# Study Problems: A Minibinder for a Bacterial Cupin Domain

The target is a ChrR-like cupin domain-containing protein from Bacteria.

Target sequence: MTPPLPDTARTHDSTPAAPQPPHLRSHYLDTNAMDWQPTQFEGITMKLLYADPATGMSTIMFKMEPGSVVPLHEHTSIEQTYMIEGSLEDAEGAANPGGFVWRPGGNMHVAKSPGGAVFISFFTKPNRFLGGEKFFTEASG

The binder is an 84-residue minibinder, and its starting sequence is the first template: SRAAARREQERLLAEIEPVVDDLERLVGGDPADLEFADRARRHFLAFRDAIDSLPKFSDRNVELTERRMKEELEELRAFRRRLQ

The two are predicted to dock like this:
Amino acid sequence: MTPPLPDTARTHDSTPAAPQPPHLRSHYLDTNAMDWQPTQFEGITMKLLYADPATGMSTIMFKMEPGSVVPLHEHTSIEQTYMIEGSLEDAEGAANPGGFVWRPGGNMHVAKSPGGAVFISFFTKPNRFLGGEKFFTEASG
Amino acid sequence: SRAAARREQERLLAEIEPVVDDLERLVGGDPADLEFADRARRHFLAFRDAIDSLPKFSDRNVELTERRMKEELEELRAFRRRLQ
């Protein structure tokens, strides 16, 4: 079963207690019309494209201002990233526009963008930030 | 203080590096041992990046990172003893 996608960038509605027909329609998003939303990290904003609270899966478009840093975190499962603009770096290397990088669960790093970046990341599960920060889909607590 | 935290983490990193160097030298052809040494190098580099960016992180992040570095150092030393 395909998890439901939100009609907007904010959230999707989970199944209510009473039976309802399955959600089968496609969801088309114009990311250029969506507003960048803040994250808990300075200089990093996002557009939530997809989230499934039942599985923890999400797809998020990020913008990192020059010099911004994602603090030390451990990937709990596969994370895949496609680069639209700028570069995303860590100690292992860099991904550039049109580039693609995936990281296995258990990979731990700091992610940096000295010159700034825009990219889309596909998370099979939320990352775990060592500082205890909530994952991007959990941050409105 | 942040200055004190940076000094302690730099000290820990300086202790971690030679252990990782030793692991890379001591591991033979066993795939599991090779994977462990490679992971140790990657974690060392991640800790170095965390220290370089320390002013951008919360106090709790800095504290928990330091604790993780201490745990890592103990694990690496135990693994090195097994190889010697």
């Amino acid at each position: 079963m395909t998890p439901p996608l939100p009609d907007t960038a904010r959230t999707h509605d989970s199944t209510p207690a009473a039976p309802q027909p399955p959600h089968l329609r496609s969801h088309y998003l114009d990311t250029n019309a969506m507003d960048w939303q803040p994250t808990q990290f300075e200089g990093i904003t996002m557009k939530l494209l997809y989230a499934d609270p039942a599985t923890g899966m999400s797809t998020i478009m990020f913008k990192m201002e020059p010099g911004s840093v994602v603090p030390l975190h451990e990937h709990t499962s596969i994370e895949q990233t496609y680069m639209i603009e700028g570069s995303l770096e860590d100690a292992e290397g860099a991904a550039n526009p049109g580039g693609f990088v995936w990281r296995p669960g258990g990979n731990m790093h700091v992610a940096k963008s000295p010159g700034g970046a825009v990219f889309i990341s596909f998370f099979t599960k939320p990352n775990r930030f060592l500082g205890g920060e909530k994952f991007f889909t959990e941050a409105s607590g | 203080s942040r200055a004190a935290a940076r000094r302690e983490q730099e000290r820990l990193l300086a202790e971690i590096e030679p252990v990782v160097d030793d692991l890379e030298r001591l591991v033979g052809g066993d795939p599991a041992d090779l994977e462990f040494a490679d992971r140790a190098r990657r974690h060392f580099l991640a800790f170095r990046d965390a220290i370089d960016s320390l002013p951008k992180f919360s106090d709790r992040n800095v504290e928990l990172t330091e604790r993780r570095m201490k745990e890592e150092l103990e694990e690496l030393r135990a693994f090195r003893r097994r190889l010697q």

Every structure and every effect on binding described here is the output of a prediction model that judges the interface; none of it was measured.

Variant 1. Problem: Two changes are made to the starting template, Leu45Gln in the binder's helix 2 and Arg68Asp in its helix 3. Leu45 only grazes the target's Ala91, while Arg68 lies along the target's Leu130. Can the interface take a polar residue at one site and a reversed charge at the other? Solution: The pair is predicted to be damaging, and by a large margin, so the starting design remains the template. The model settles on no reliable placement for the variant, which leaves no new contacts to read. Asp is much shorter than Arg and probably cannot cover Leu130 as well, but the two changes are not separated, so neither can be blamed alone.

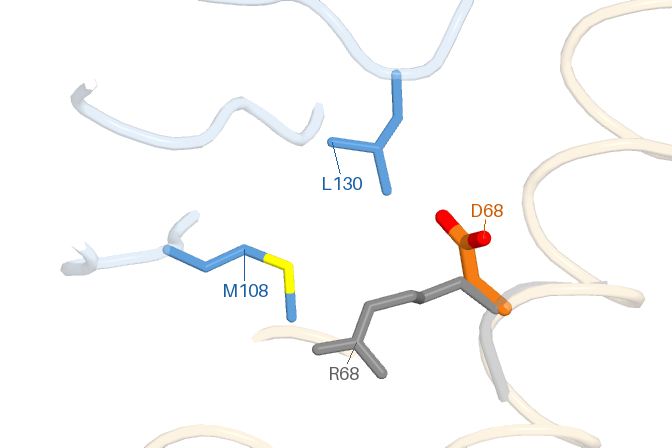
Close-up of Arg68Asp, laid onto the template's pose, near target Met108 and Leu130; the old side chain is gray, the new one orange and the target's residues blue. In every panel, a dashed line is a polar contact in that particular model; the text counts only contacts that most of the models share.

Variant 2. Problem: Gln9, in the binder's helix 1, has no steady contact with the target. The change is Gln9Leu, a polar side chain for a greasy one. Does a residue away from the interface matter? Solution: This variant is expected to be a stronger binder, and it becomes the new template. Leu9 does not touch the target either. Elsewhere, binder His43 now hydrogen-bonds to the backbone of target Gly106, and Ala50 meets target Leu72. Asp49 shifts from target Val110 to Ala91, giving up a hydrogen bond to the Ala91 backbone, and Asn61 loses target Gly131. Any influence of Leu9 must be indirect, and the contacts do not show how it arises.

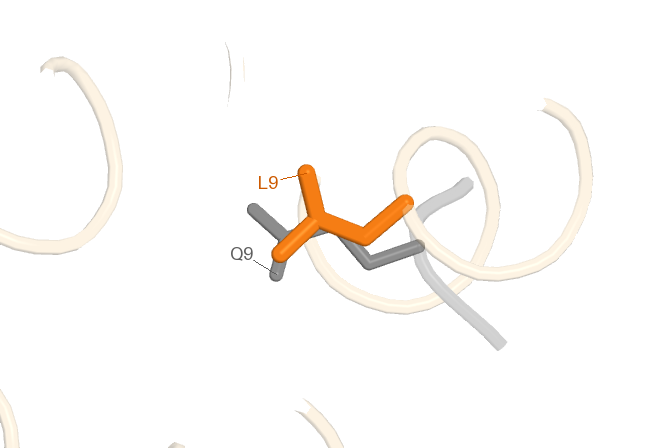
Close-up of Gln9Leu, with no target residue close enough to be drawn.

Variant 3. Problem: Asn61, in helix 3 of the binder, rests against the target's Pro71. Asn61Gln keeps the amide and lengthens the side chain. Is the extra reach useful, harmful or neither? Solution: By the score the two are nearly level, so the change is predicted to be tolerated and the template stays as it is. Gln61 still rests against target Pro71. Keeping both the polar group and that contact probably explains why so little happens.

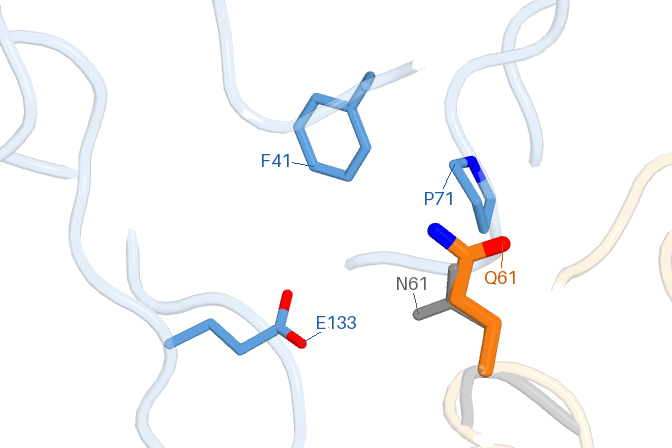
Close-up of Asn61Gln near target Phe41, Pro71 and Glu133.

Variant 4. Problem: Leu64, also in helix 3, sits against target Leu130. Leu64Ile swaps it for a side chain of the same size and greasiness but a different shape. How sensitive is this spot? Solution: The change is computed to be neutral, and the template is kept. Ile64 covers target Leu130 and reaches Gly131 as well, while binder Arg60 gains a hydrogen bond to the Gly131 backbone. These additions bring no clear benefit, and the similar character of the two side chains is the likely reason that nothing is lost.

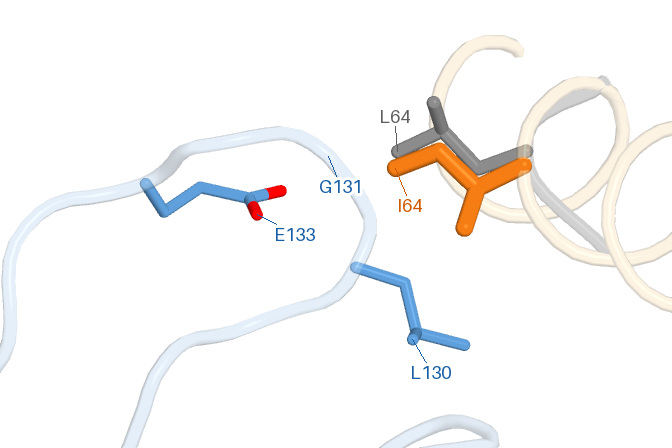
Close-up of Leu64Ile near target Leu130, Gly131 and Glu133.

Variant 5. Problem: Position 61 is changed again, this time by Asn61Thr. The template's Asn61 lies against target Pro71. Can a smaller side chain with a hydroxyl group stand in for the amide? Solution: This variant is far inferior by the score, and the template does not change. Thr61 hydrogen-bonds to target Glu133 but no longer meets Pro71. Binder Leu64 picks up target Gly131, while Phe57 loses Val110. The lost cover over Pro71 may contribute, since Gln61 keeps it and is tolerated, though so large a drop is more than these contacts readily explain.

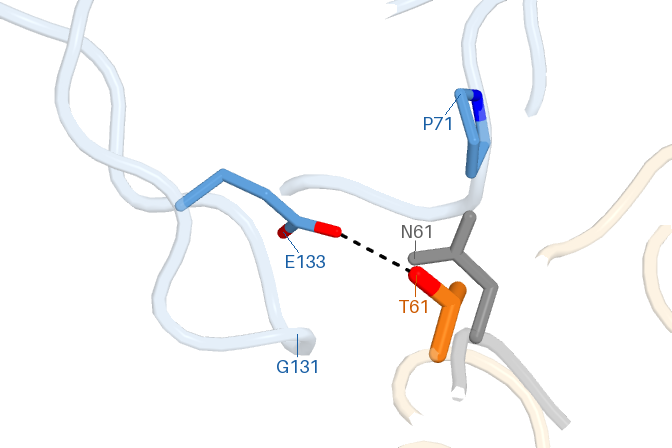
Close-up of Asn61Thr near target Pro71, Gly131 and Glu133.

Variant 6. Problem: Arg67, in helix 3, makes only slight contact with the target's Gly131. Arg67His replaces a long, charged side chain with a shorter ring. Does the interface notice? Solution: Hardly, for the change is predicted to be tolerated, with no clear gain or loss, and the template carries on unaltered. His67 has no steady contact with the target. Since Arg67 contributes so little there, its replacement probably has little to disturb.

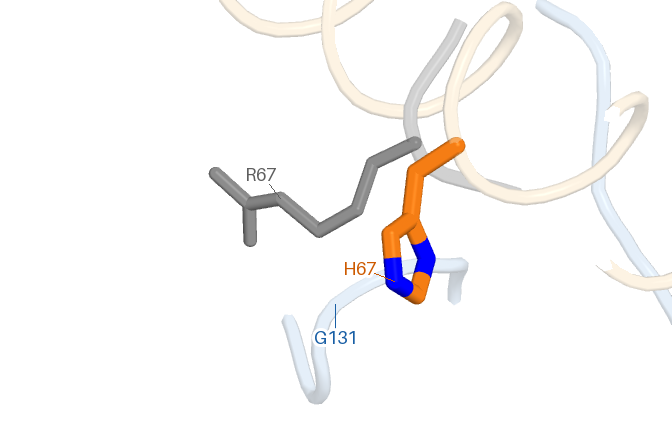
Close-up of Arg67His near target Gly131.

Variant 7. Problem: Ala3 lies near the start of helix 1 and touches nothing on the target. Ala3Glu adds size and a negative charge. Is this expected to help, to hurt, or to do neither? Solution: Neither; the variant is computed to be about equal to the template, which is retained. Glu3 makes no steady contact with the target, so its charge probably has no close partner there, good or bad.

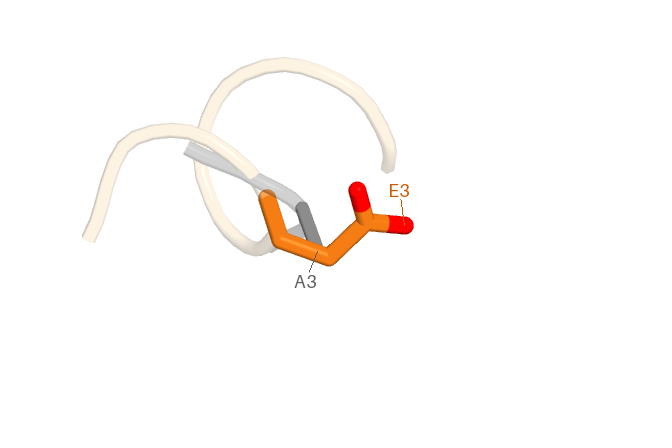
Close-up of Ala3Glu, with no target residue close enough to be drawn.

Variant 8. Problem: Asp49, in helix 2, forms a salt bridge with the target's Lys112 and rests against Ala91. Asp49Asn keeps nearly the same size and shape but removes the charge. Is a neutral partner enough for Lys112? Solution: It is not, according to the model, which computes the change to be strongly unfavorable; Asp49 stays in the template. Asn49 still hydrogen-bonds to target Lys112, but the salt bridge is gone, as is the contact with Ala91. Because the two side chains are so alike in size, the missing negative charge is the likeliest cause.

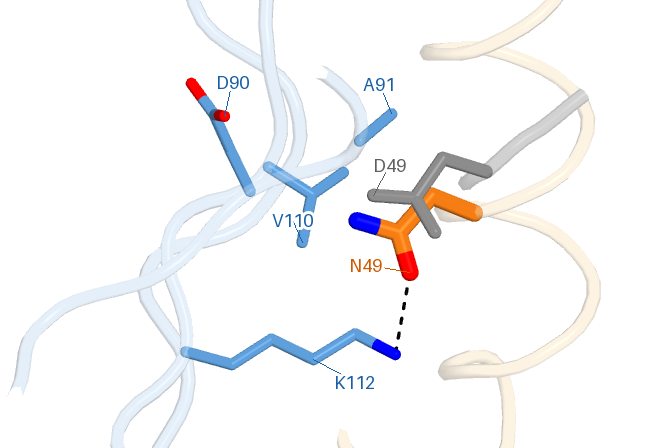
Close-up of Asp49Asn near target Asp90, Ala91, Val110 and Lys112.

Variant 9. Problem: Lys56Asn, in helix 2, is combined with Leu64Ile, in helix 3. Lys56 hydrogen-bonds to the backbone of target Gly67 and lies against Val69; Leu64 sits against target Leu130. What does the pair do? Solution: It is expected to be a weaker binder, and the template is unchanged. Asn56 still meets target Val69 but loses the hydrogen bond to Gly67. Ile64 touches Leu130 and Gly131, and binder Arg60 and Arg67 gain hydrogen bonds to the backbones of Gly131 and Leu130. Leu64Ile alone is neutral on this same template, so suspicion falls on Lys56Asn, whose shorter side chain probably cannot reach Gly67.

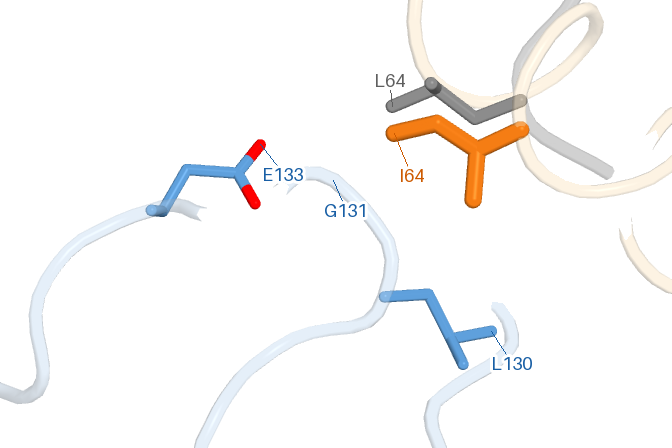
Close-up of Leu64Ile near target Leu130, Gly131 and Glu133.

Variant 10. Problem: Ser53, in helix 2, makes only light contact with target Val110 and Lys112. Ser53Glu brings a longer, negatively charged side chain. Does it suit this patch? Solution: The change is predicted to be advantageous, and the template now carries Glu53. The new side chain lies against target Val69, Val110 and Lys112. Binder Leu64 also gains Gly131, while Ala46 loses Met108. A longer acid beside a positively charged lysine is a plausible source of the gain, although the model shows no salt bridge between the two here.

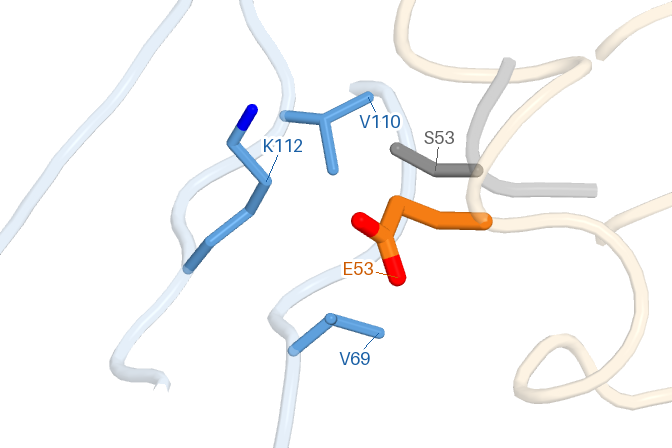
Close-up of Ser53Glu near target Val69, Val110 and Lys112.

Variant 11. Problem: Gly28Ser, in a loop, is paired with Leu64Gly, in helix 3. Gly28 has no steady contact with the target, whereas Leu64 now rests against both Leu130 and Gly131. Can the design afford to lose that leucine side chain? Solution: The pair is superior by the score, and both changes enter the template. Ser28 touches nothing on the target, and Gly64 only brushes Leu130. Nearby, binder Phe57 gains target Leu72 and Arg60 gains Gly131, while Arg68 comes close to target Arg128, which has the same charge. The smaller residue may leave its neighbors more room, but the two changes are never tested apart, so the credit cannot be assigned.

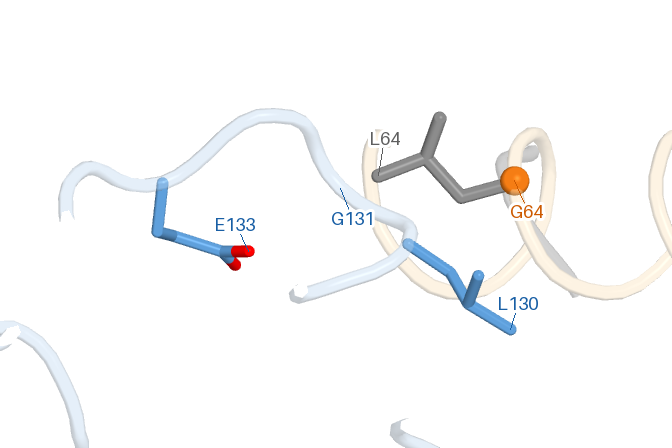
Close-up of Leu64Gly near target Leu130, Gly131 and Glu133.

Variant 12. Problem: Asn61Gln is tried again, now on the updated template. Here Asn61 lies against target Pro71 and hydrogen-bonds to both the Gly131 backbone and Glu133. Does the richer set of contacts make the asparagine harder to replace? Solution: Apparently not, as the variant is computed to be on a par with the template, which stays in place. Gln61 keeps Pro71 and the hydrogen bond to Glu133, and loses the one to Gly131. Binder Phe57 also loses Val110, and Arg60 loses Gly131. The contacts that the shared amide group and similar size preserve are probably enough.

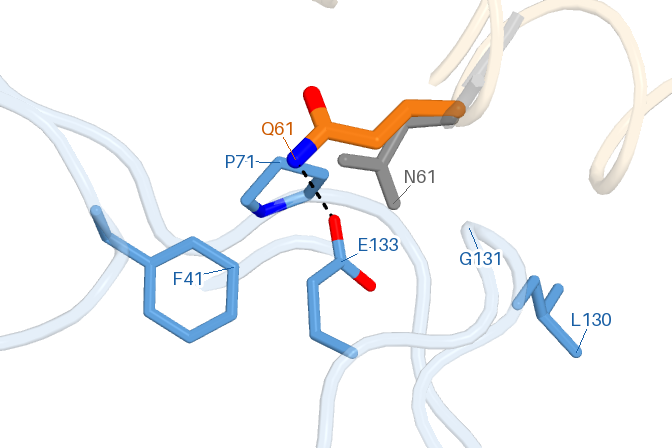
Close-up of Asn61Gln near target Phe41, Pro71, Leu130, Gly131 and Glu133.

Variant 13. Problem: Two acids in helix 2 are replaced together, by Asp49Trp and Glu53Lys. Asp49 forms a salt bridge with target Lys112 and touches Ala91; Glu53 lies against Val110 and Lys112. Can a large aromatic ring and a positive charge do their work? Solution: The pair is predicted to be severely damaging, and the template keeps both acids. Trp49 covers more of the target, meeting Asp90, Ala91, Val110 and Lys112, but it cannot form a salt bridge. Lys53 sits close to Lys112, where like charges should repel. Losing the negative charge around Lys112 is the likely problem, though the share of each change is unknown.

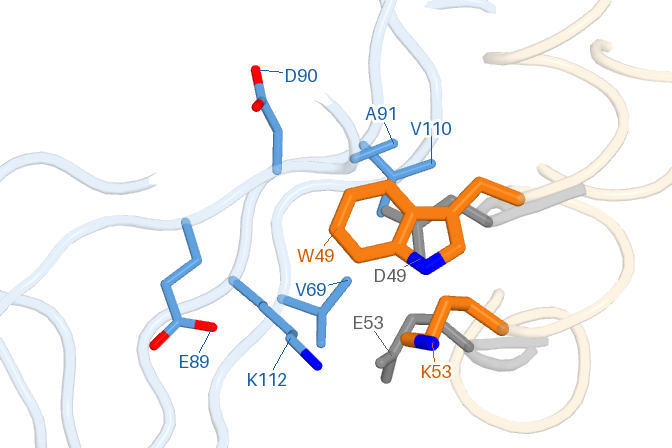
Close-up of Asp49Trp and Glu53Lys near target Val69, Glu89, Asp90, Ala91, Val110 and Lys112.

Variant 14. Problem: His43Phe, in helix 2, joins Asn61Leu, in helix 3. His43 hydrogen-bonds to the backbone of target Gly106 and rests against Met108; Asn61 lies against Pro71 and hydrogen-bonds to the Gly131 backbone and Glu133. Is more greasy surface a fair trade for these polar contacts? Solution: The trade is computed to be unfavorable, and the template is unchanged. Phe43 keeps only Met108, while Leu61 covers Pro71, Leu130 and Gly131. Neither new side chain can form hydrogen bonds, which probably costs more than the added cover returns. Which change does more harm is not resolved.

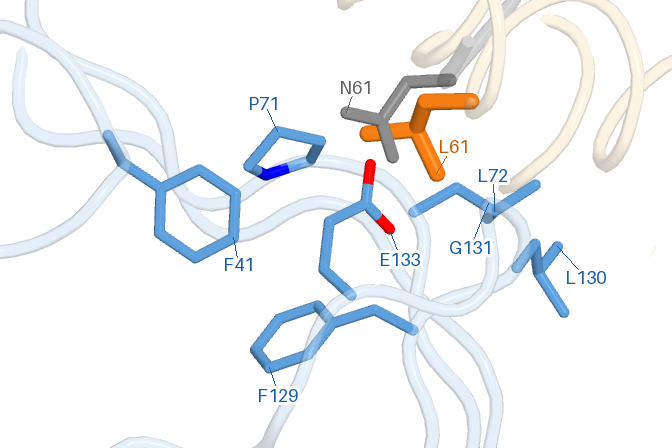
Close-up of Asn61Leu near target Phe41, Pro71, Leu72, Phe129, Leu130, Gly131 and Glu133.

Variant 15. Problem: Phe47, in helix 2, is set against target Leu72 and Met108. Phe47Thr replaces the aromatic ring with a small, partly polar side chain. How much depends on the ring? Solution: A great deal, it seems, since the variant is expected to be a far weaker binder; Phe47 remains in the template. Thr47 only skims Leu72, and the whole predicted pose moves. Binder Arg39 gains a salt bridge with target Glu74, but Arg42 loses its salt bridge with Glu92 and His43 its hydrogen bond to Gly106. Thr is probably too small to fill the space against Leu72 and Met108.

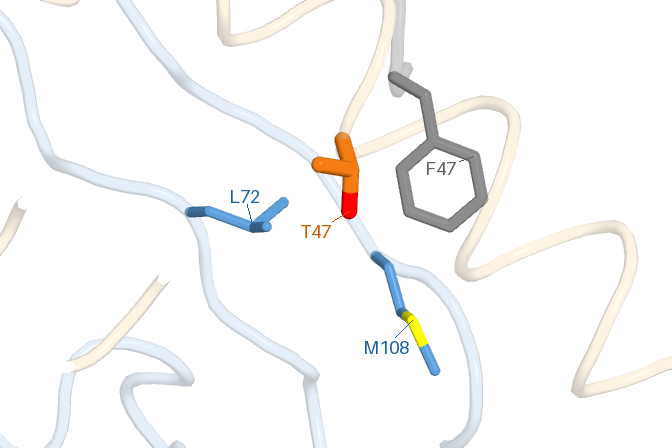
Close-up of Phe47Thr near target Leu72 and Met108.

Variant 16. Problem: Arg60, in helix 3, hydrogen-bonds to the backbone of target Gly131 and rests against the same residue. Arg60Asn shortens the side chain and removes its charge. Is the hydrogen bond essential? Solution: It does not appear to be, because the change is predicted to be tolerated, with no clear difference; the template is kept. Asn60 still lies against Gly131 but lacks the hydrogen bond. The remaining contact may be all that this position needs to supply.

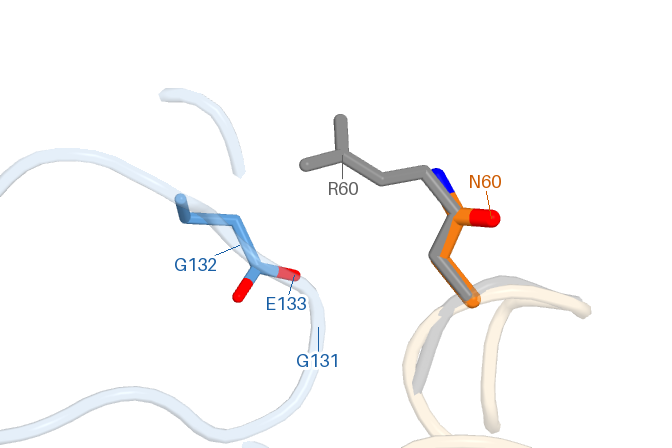
Close-up of Arg60Asn near target Gly131, Gly132 and Glu133.

Variant 17. Problem: Ala46Ser and Lys56Asp are made together in helix 2. Ala46 makes faint contact with target Leu72, Met108, His109 and Val110; Lys56 hydrogen-bonds to the Gly67 backbone and lies against Val69. Does a new hydroxyl group offset a reversed charge? Solution: The combination is expected to hurt, and the template stands. Ser46 hydrogen-bonds to the backbone of target Met108, and Asp56 still meets Val69 but no longer bonds to Gly67. The salt bridge to Lys112 passes from binder Asp49 to Glu53, and Thr65 loses Leu72. The shorter Asp probably falls short of Gly67, but Ala46Ser may also play a part.

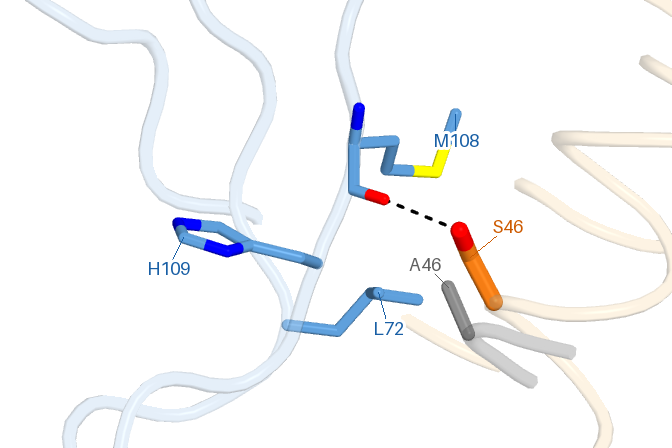
Close-up of Ala46Ser near target Leu72, Met108 and His109.

Variant 18. Problem: Phe47Arg, in helix 2, comes with Phe57Tyr, in the loop that follows. Phe47 rests against target Leu72 and Met108, and Phe57 against Pro71, Leu72 and Val110. Can one ring become a charged chain while the other gains a hydroxyl group? Solution: The result is far inferior by the score, and both phenylalanines stay in the template. Arg47 touches Leu72 and Leu130 and hydrogen-bonds to the Leu130 backbone, while Tyr57 meets Val69 and Pro71. The pose shifts again, and Arg42 loses its salt bridge with target Glu92. A charged side chain is probably a poor replacement for Phe47 on this greasy surface, but the effect of Phe57Tyr alone is unknown.

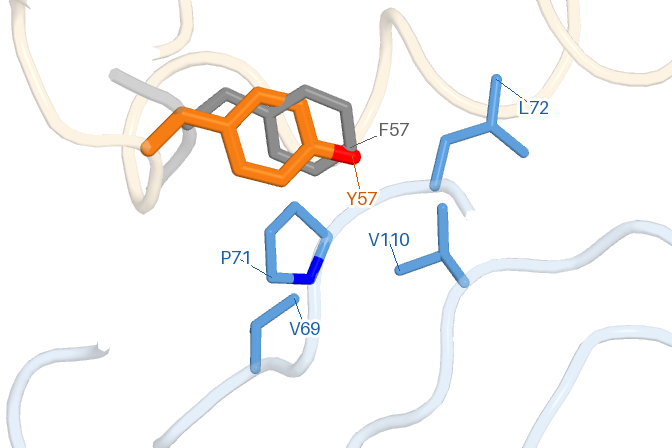
Close-up of Phe57Tyr near target Val69, Pro71, Leu72 and Val110.

Variant 19. Problem: Lys56Gly, in helix 2, removes a whole side chain, one that hydrogen-bonds to the backbone of target Gly67 and lies against Val69. What is the cost? Solution: The change is computed to be unfavorable, though not drastically so, and Lys56 is retained. Gly56 has no steady contact with the target, and a new salt bridge between binder Glu53 and target Lys112 does not make up the difference. With no side chain, glycine can supply neither of the contacts that Lys56 makes, which is the simplest explanation.

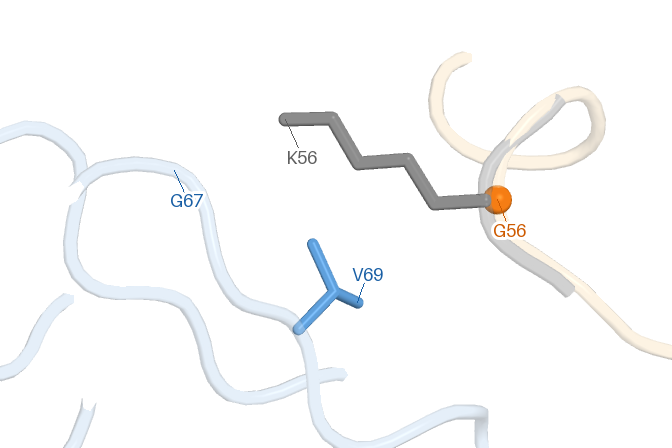
Close-up of Lys56Gly near target Gly67 and Val69.

The overall best design is therefore the template set by variant 11, which carries Gln9Leu, Ser53Glu, Gly28Ser and Leu64Gly. It is predicted to be a far stronger binder than the starting design.

Best design sequence: SRAAARRELERLLAEIEPVVDDLERLVSGDPADLEFADRARRHFLAFRDAIDELPKFSDRNVEGTERRMKEELEELRAFRRRLQ

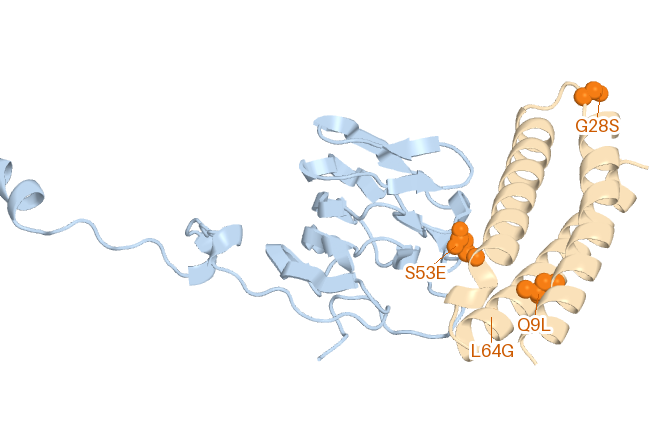
The whole complex, with the target in pale blue, the binder in pale orange, and the side chains that differ from the start as orange spheres.

What this target wants from a binder

The predictions favor negative charge facing the target's Lys112. Asp49 is the clearest case: its neutral look-alike Asn is strongly damaging, and Trp fails too, though alongside Glu53Lys. Glu at position 53 is better than Ser, and a positive charge there is best avoided.

Against the target's Leu72 and Met108, the predictions favor a large aromatic side chain, supplied by Phe47. Thr is far worse, and so is Arg, although Arg is tested only together with Phe57Tyr. Phe57 adds contacts with Pro71, Leu72 and Val110, but its own importance remains open.

Position 56 favors a long side chain that reaches the Gly67 backbone while covering Val69. Gly is worse by itself, and Asn and Asp are worse in combinations. At position 61, an amide that covers Pro71 is favored: Asn and Gln score alike, Thr is far worse, and Leu does poorly alongside His43Phe. That same pair leaves the value of His43 plausible but unproven.

Not every contact is precious. Position 60 accepts Asn, position 64 accepts Ile, and Gly at 64 belongs to a favorable pair. Positions 3 and 67 tolerate the changes tried. Gln9Leu is a reminder that a residue with no contact at all can still shift the prediction. In short, the predictions favor keeping the acids near Lys112, the ring at 47 and the reach of Lys56, and they count against trading matched charge or hydrogen bonds for extra greasy cover.